# Reading a nanobody interface on HPr

The surface this nanobody covers on the phosphocarrier protein HPr, from the Terrabacteria group, spans two helices, their neighbouring loops and a little of one strand. It mixes exposed hydrophobic side chains with serines and lysines.

Target sequence: MEIKIKIIDPIGLHARPASIVVQQASKFKSNIKLIANGKEANLKSIMSIMALGVKTNTEITIIADGNDAKEALEKIKKTMQENKLI

Starting nanobody: DVQLVESGGGLVQPGGSLRLSCAASGFTSRYALLGWFRQAPGKEREFIGAIFWSLGLTYYADSEQGRFTISRDNSKNTLYLQMNSLRPEDTAVYYCAKLKEEGLLSQFPELYDYWGQGTLVTVSS

Residues are numbered sequentially along each chain, without an antibody numbering scheme. All structures and changes in binding are computed predictions, unconfirmed by measurement.

At the start, the binder's CDR3 loop makes backbone hydrogen bonds to target Ser26, Lys44 and Ile46, while CDR1 and CDR2 rest against the helices. Every mutation is in the binder, and each variant is built on and compared with the incumbent, the best design so far.

## 1. L105W

Leu105 in CDR3 sits against target Val22 and Ser26, and its backbone bonds to that of target Lys44. It would seem that L105W leaves predicted affinity lower. No reliable pose emerges, but the indole may be too bulky to lie against the helix while preserving that bond.

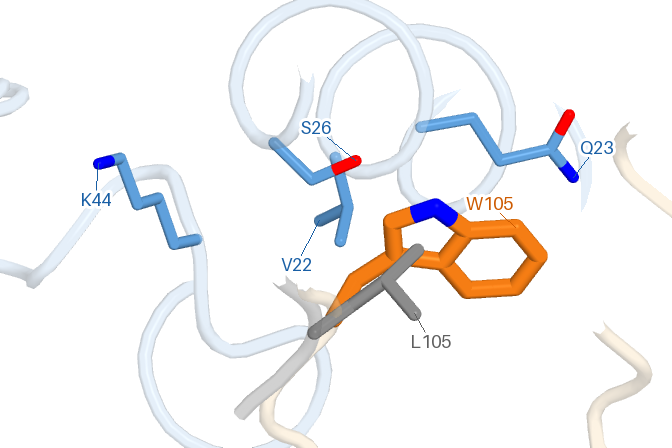
L105W is shown with target Val22, Gln23, Ser26 and Lys44, with the old side chain gray, the new one orange and target residues blue. Dashes in these pictures mark polar contacts in a single prediction; only those that persist from model to model count as bonds in the text.

## 2. Y31L

Tyr31 in CDR1 rests on target Met47. Binding-wise, the Y31L variant is predicted to be impaired. Its placement is uncertain, though methionine often pairs well with aromatic rings, and leucine offers none.

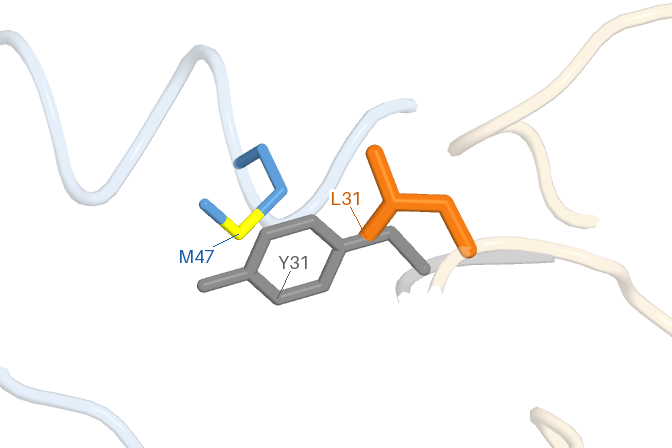
Y31L is shown beside target Met47.

## 3. W53P and S54N

Neither Trp53 nor Ser54 in CDR2 touches the target steadily. With both mutations applied, binding is predicted to be enhanced, and this variant becomes the incumbent. The new residues make no steady contact either, and binder Gln107 loses packing and a hydrogen bond with target Ser26. Contacts do not explain the gain, although proline might restrain the loop usefully.

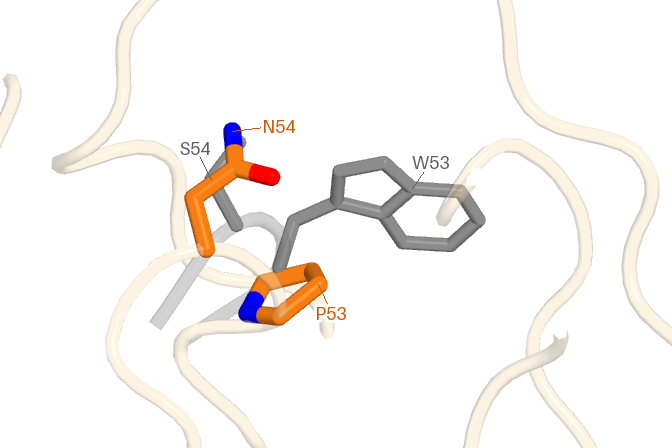
W53P and S54N are shown with no target residue near enough to draw.

## 4. L105I and E110N

In CDR3, Leu105 lies against target Val22 and Ser26, while Glu110 now only grazes target Lys29. The pair appears to leave predicted affinity far lower. The complex cannot be modelled with confidence, so the effects of branching at 105 and losing charge at 110 remain unresolved.

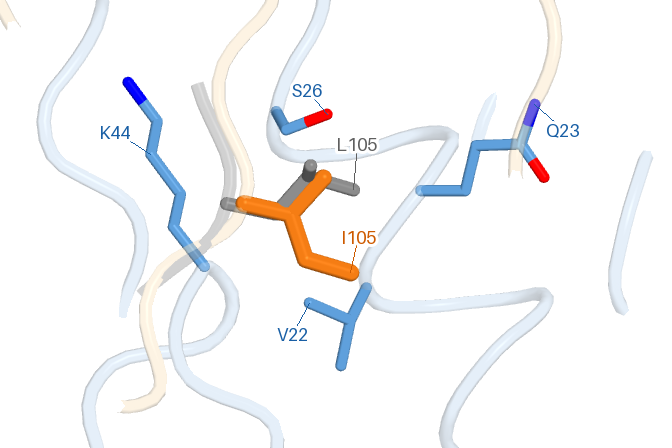
L105I is shown with target Val22, Gln23, Ser26 and Lys44.

## 5. L55V and L105I

The same substitution for Leu105 now accompanies a change to CDR2's Leu55, which brushes target Ile46. Binding-wise, this variant is modelled as impaired. Val55 has no steady contact, while Ile105 keeps leucine's partners and backbone bond. Leucine's shape may fit better, but neither isoleucine variant isolates that effect.

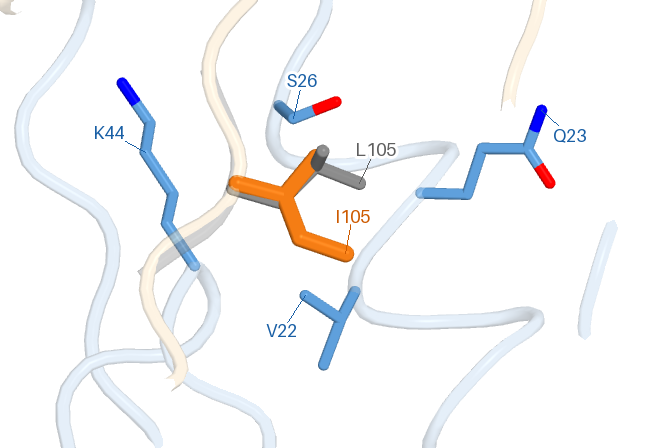
L105I is shown among target Val22, Gln23, Ser26 and Lys44.

## 6. E102F and Q107E

In CDR3, Glu102 lightly touches target Ser45 and Met47, and Gln107 leans on target Lys27. With both mutations applied, computed binding is greatly reduced, and no dependable pose results. An acid near a lysine looks attractive on paper, but its effect cannot be separated from that of the bulky phenylalanine.

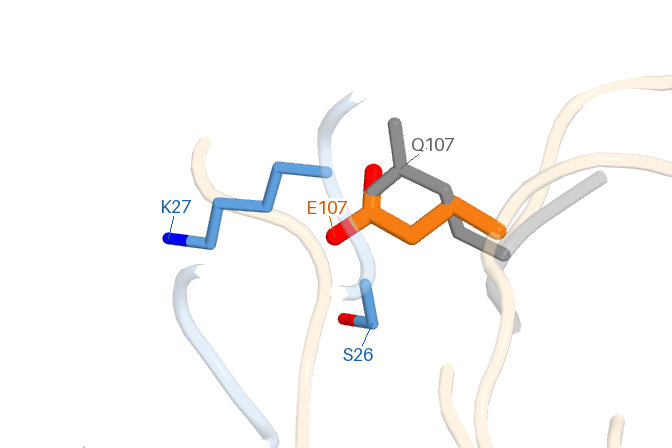
Q107E is shown beside target Ser26 and Lys27.

## 7. Y31F and L99K

Binder Tyr31 contacts target Ile46 and Met47, whereas Leu99 in CDR3 has no steady partner on HPr. It would seem that these mutations leave predicted affinity lower. Phe31 keeps only Met47, and Lys99 makes no steady contact. Although contacts form elsewhere, the missing hydroxyl or the new charge at the loop's base may outweigh them.

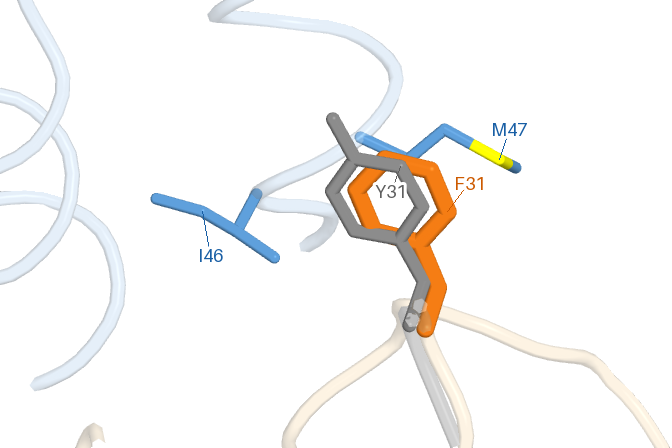
Y31F is shown with target Ile46 and Met47.

## 8. Q107V

Binder Gln107 rests against target Lys27. Binding-wise, the Q107V variant is predicted to be essentially unchanged, so the incumbent stays. Valine keeps the contact, suggesting that packing along the lysine needs no amide.

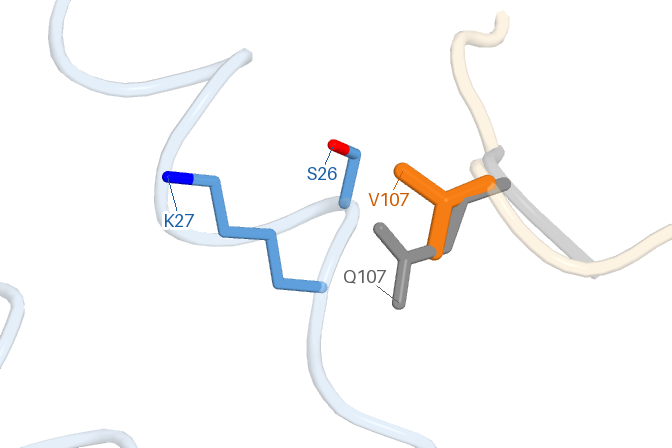
Q107V is shown with target Ser26 and Lys27.

## 9. L111R

Leu111 in CDR3 has no lasting target contact. With L111R applied, binding is expected to be enhanced, and the mutation is carried forward. Arginine has no lasting contact either, but binder Gln107 gains packing and a backbone hydrogen bond with target Ser26. The benefit may therefore come indirectly, through the loop's shape.

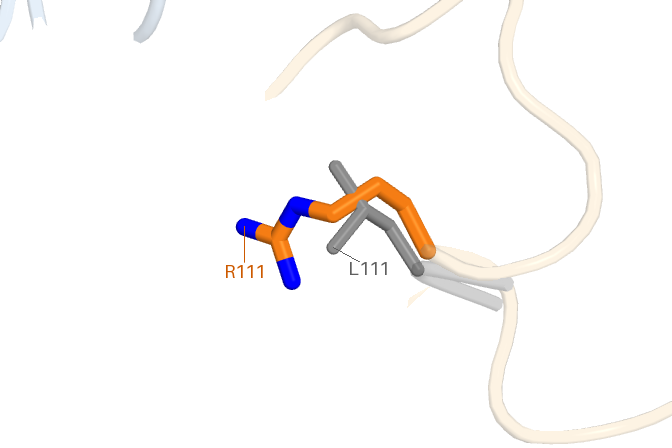
L111R is shown with no target residue within drawing distance.

## 10. G103Y and F108W

In CDR3, Gly103 bonds backbone to backbone with target Ile46, and Phe108 covers target Lys27, Phe28 and Lys29. Together the mutations appear to leave computed affinity far lower. There is no trustworthy pose to inspect. A tyrosine could obstruct the close approach that glycine allows, though this pair cannot establish that.

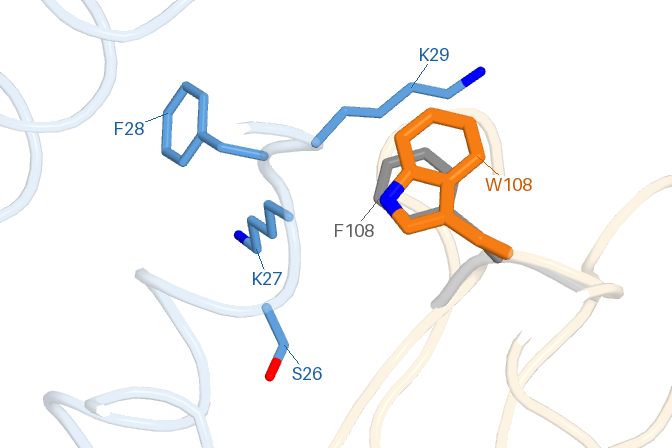
F108W is shown with target Ser26, Lys27, Phe28 and Lys29.

## 11. S29F and L104E

Binder Ser29 in CDR1 has no steady target contact, and Leu104 in CDR3 lies along target Lys44. Binding-wise, the variant is predicted to be improved, and it becomes the incumbent.

Glu104 hydrogen-bonds to target Asn42 and contacts Lys44 and Ser45, a polar patch that plausibly suits an acid. Binder Phe29 makes no steady contact but could contribute indirectly. Elsewhere, binder Phe52 gains target Ser19, Val22 and Gln23, while binder Tyr31 loses target Met47 and binder Tyr59 loses its bond to Ser19.

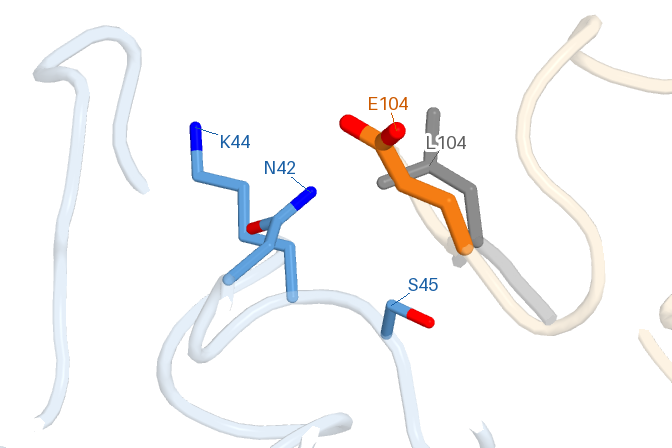
L104E is shown with target Asn42, Lys44 and Ser45.

## 12. E102D and R111K

Binder Glu102 bonds through its backbone to target Ser45, and binder Arg111 lies near the similarly charged target Lys44. It would seem that these conservative mutations leave predicted affinity lower. Asp102 only skims target Ser45 and Met47, Lys111 grazes target Lys29, and binder Glu101 loses its packing against target Asn42. Despite contacts gained elsewhere, preserving charge is apparently not enough, so side-chain length or shape may matter.

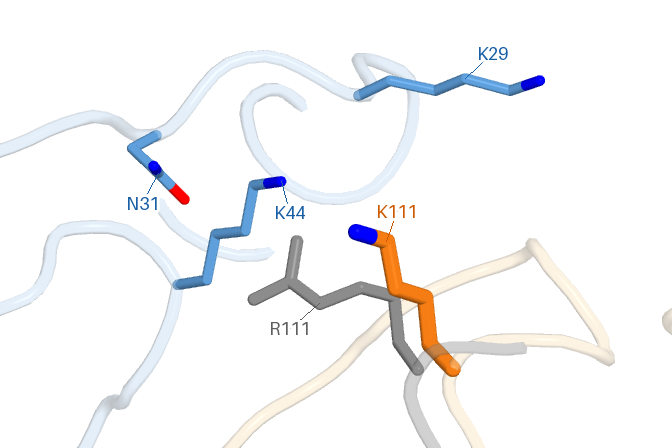
R111K is shown with target Lys29, Asn31 and Lys44.

## 13. Q107V and F108W

Binder Gln107 now hydrogen-bonds to target Ser26 and touches Lys27, while binder Phe108 spans target Lys27 to Lys29. With both mutations applied, modelled binding is enhanced, and both are kept.

Val107 retains the packing and the backbone bond to Ser26. Trp108 gives up target Phe28 but hydrogen-bonds to the Lys27 backbone, which a phenyl ring cannot do. Binder Glu110 also gains a salt bridge to Lys29. The indole's bond is a plausible contributor, but valine's earlier neutral result came from a different incumbent, so the credit stays with the pair.

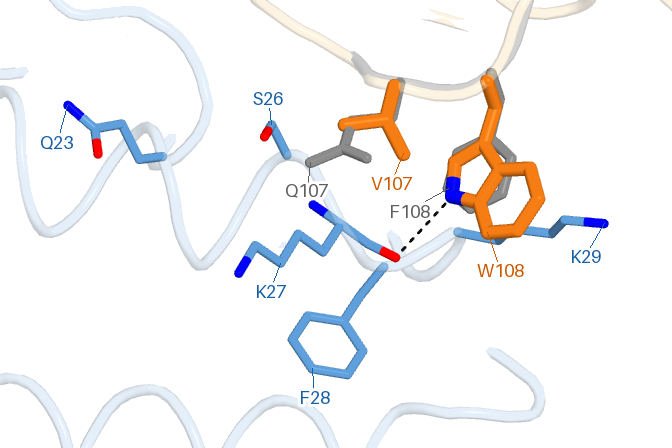
F108W and Q107V are shown with target Gln23, Ser26, Lys27, Phe28 and Lys29.

## 14. N54D and R111E

Binder Asn54 brushes target Ala15 and Ile46. Binder Arg111, still near target Lys44, now contacts target Lys29 and bonds to its backbone. The two acids appear to leave predicted affinity lower. Asp54 has no steady contact, and Glu111 only just reaches the two lysines. Losing arginine's contacts may cost more than relieving repulsion gains, though Asp54 could share the blame.

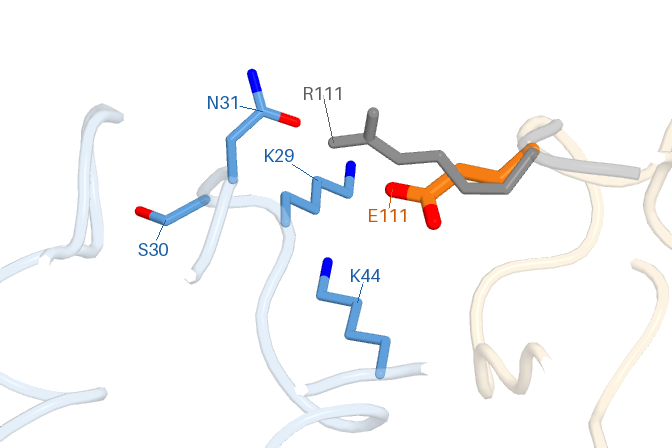
R111E is shown with target Lys29, Ser30, Asn31 and Lys44.

## 15. L99I

Leu99, at the base of CDR3, makes no steady target contact. Binding-wise, the L99I variant is computed to be improved, and it takes over as incumbent. Ile99 also stays off the interface. Binder Leu105 gains target Gln23, while binder Tyr31, Tyr59 and Arg111 lose interactions. These shifts offer no clear explanation, although the branched side chain may reposition the loop.

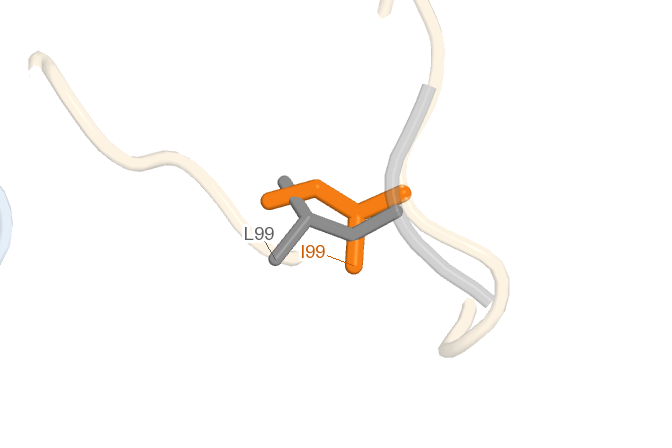
L99I is shown with no target residue close enough to include.

## 16. P53L

Binder Pro53 now rests on target Ile46. With P53L applied, predicted binding is roughly maintained, and proline stays. Leu53 makes no steady contact, binder Phe52 trades target Ser19, Val22 and Gln23 for Met47, and binder Leu55 reaches target Met50. CDR2 seems to have comparably good alternative arrangements.

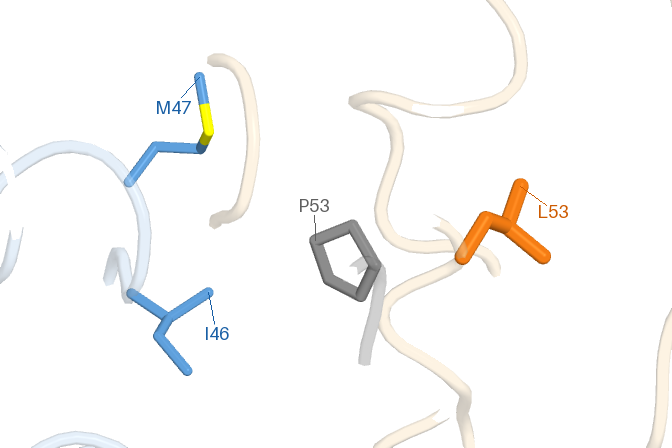
P53L is shown beside target Ile46 and Met47.

## 17. N54S and L57F

In CDR2, Asn54 has no steady target partner, and Leu57 lies against target Arg16. It would seem that the pair leaves predicted affinity about where it was, and neither mutation is kept. Ser54 remains unengaged, while Phe57 touches target Ala15 as well as Arg16. Extra coverage at this edge apparently adds little.

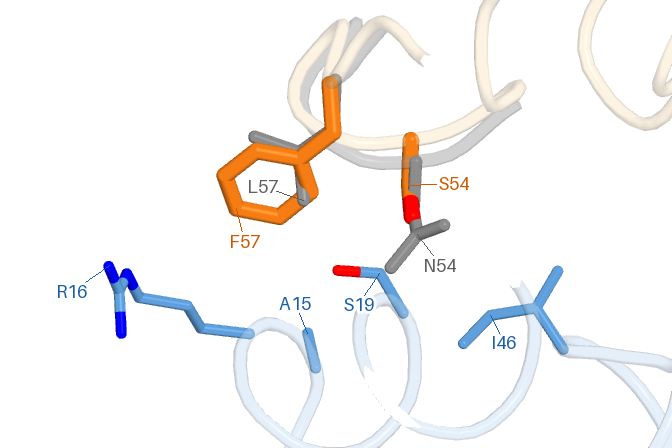
L57F and N54S are shown with target Ala15, Arg16, Ser19 and Ile46.

## 18. E104L and W108F

Binder Glu104 bonds to target Asn42, and binder Trp108 to the backbone of target Lys27. Binding-wise, restoring both starting residues gives a variant predicted to be severely impaired. Leu104 and Phe108 still pack against their patches, but both hydrogen bonds vanish, as do those from binder Glu101 and Glu102 to target Asn42 and Ser45. Packing alone probably cannot replace this polar network.

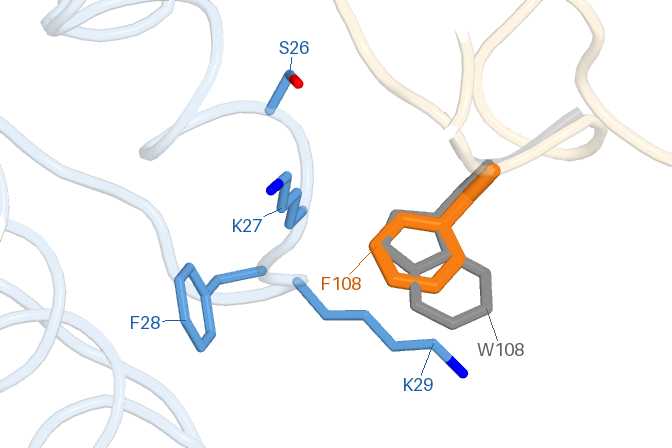
W108F is shown with target Ser26, Lys27, Phe28 and Lys29.

## The resulting design

Variant 15 is the best overall, carrying S29F, W53P, S54N, L99I, L104E, Q107V, F108W and L111R. Its interface is confidently modelled, and its predicted binding is far better than that of the starting nanobody.

Final sequence: DVQLVESGGGLVQPGGSLRLSCAASGFTFRYALLGWFRQAPGKEREFIGAIFPNLGLTYYADSEQGRFTISRDNSKNTLYLQMNSLRPEDTAVYYCAKIKEEGELSVWPERYDYWGQGTLVTVSS

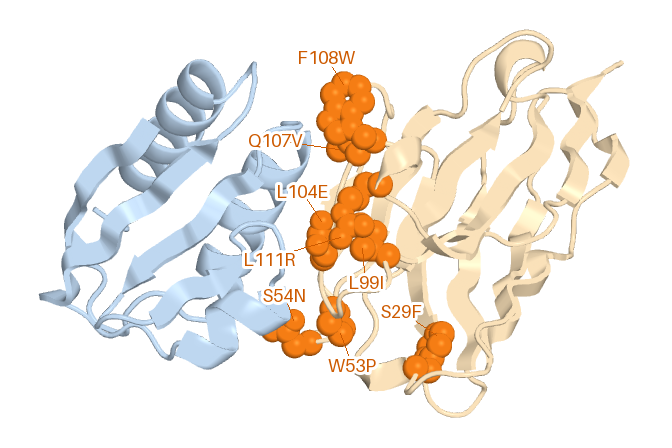
The final complex is shown with the target pale blue, the binder pale orange and the side chains that differ from the start as orange spheres.

## What HPr wants from a binder

The predictions favor a CDR3 whose backbone pairs with target Ile46, Lys44 and Ser26 through binder positions 103, 105 and 107. The preferred loop keeps glycine at 103 and leucine at 105, and accepts valine or glutamine at 107. It also uses side chains that both pack and hydrogen-bond, with Glu101 and Glu104 at target Asn42, and Trp108 at target Lys27 and Lys29.

Outside that loop, the binder's aromatic Phe52 covers target Val22 and Ile46, its Tyr59 meets target Gln23, and its framework Asp62 forms a salt bridge with target Lys27. Binder positions 53 and 57 look more tolerant. Isoleucine at 99 and arginine at 111 are each favored, perhaps for shaping CDR3.

The predictions argue against tryptophan at 105, replacing binder Tyr31, or removing the hydrogen-bonding groups at 104 and 108 together. Isoleucine at 105, bulk at 103 and replacements for Glu102 or Arg111 also deserve caution, although that evidence comes only from paired mutations.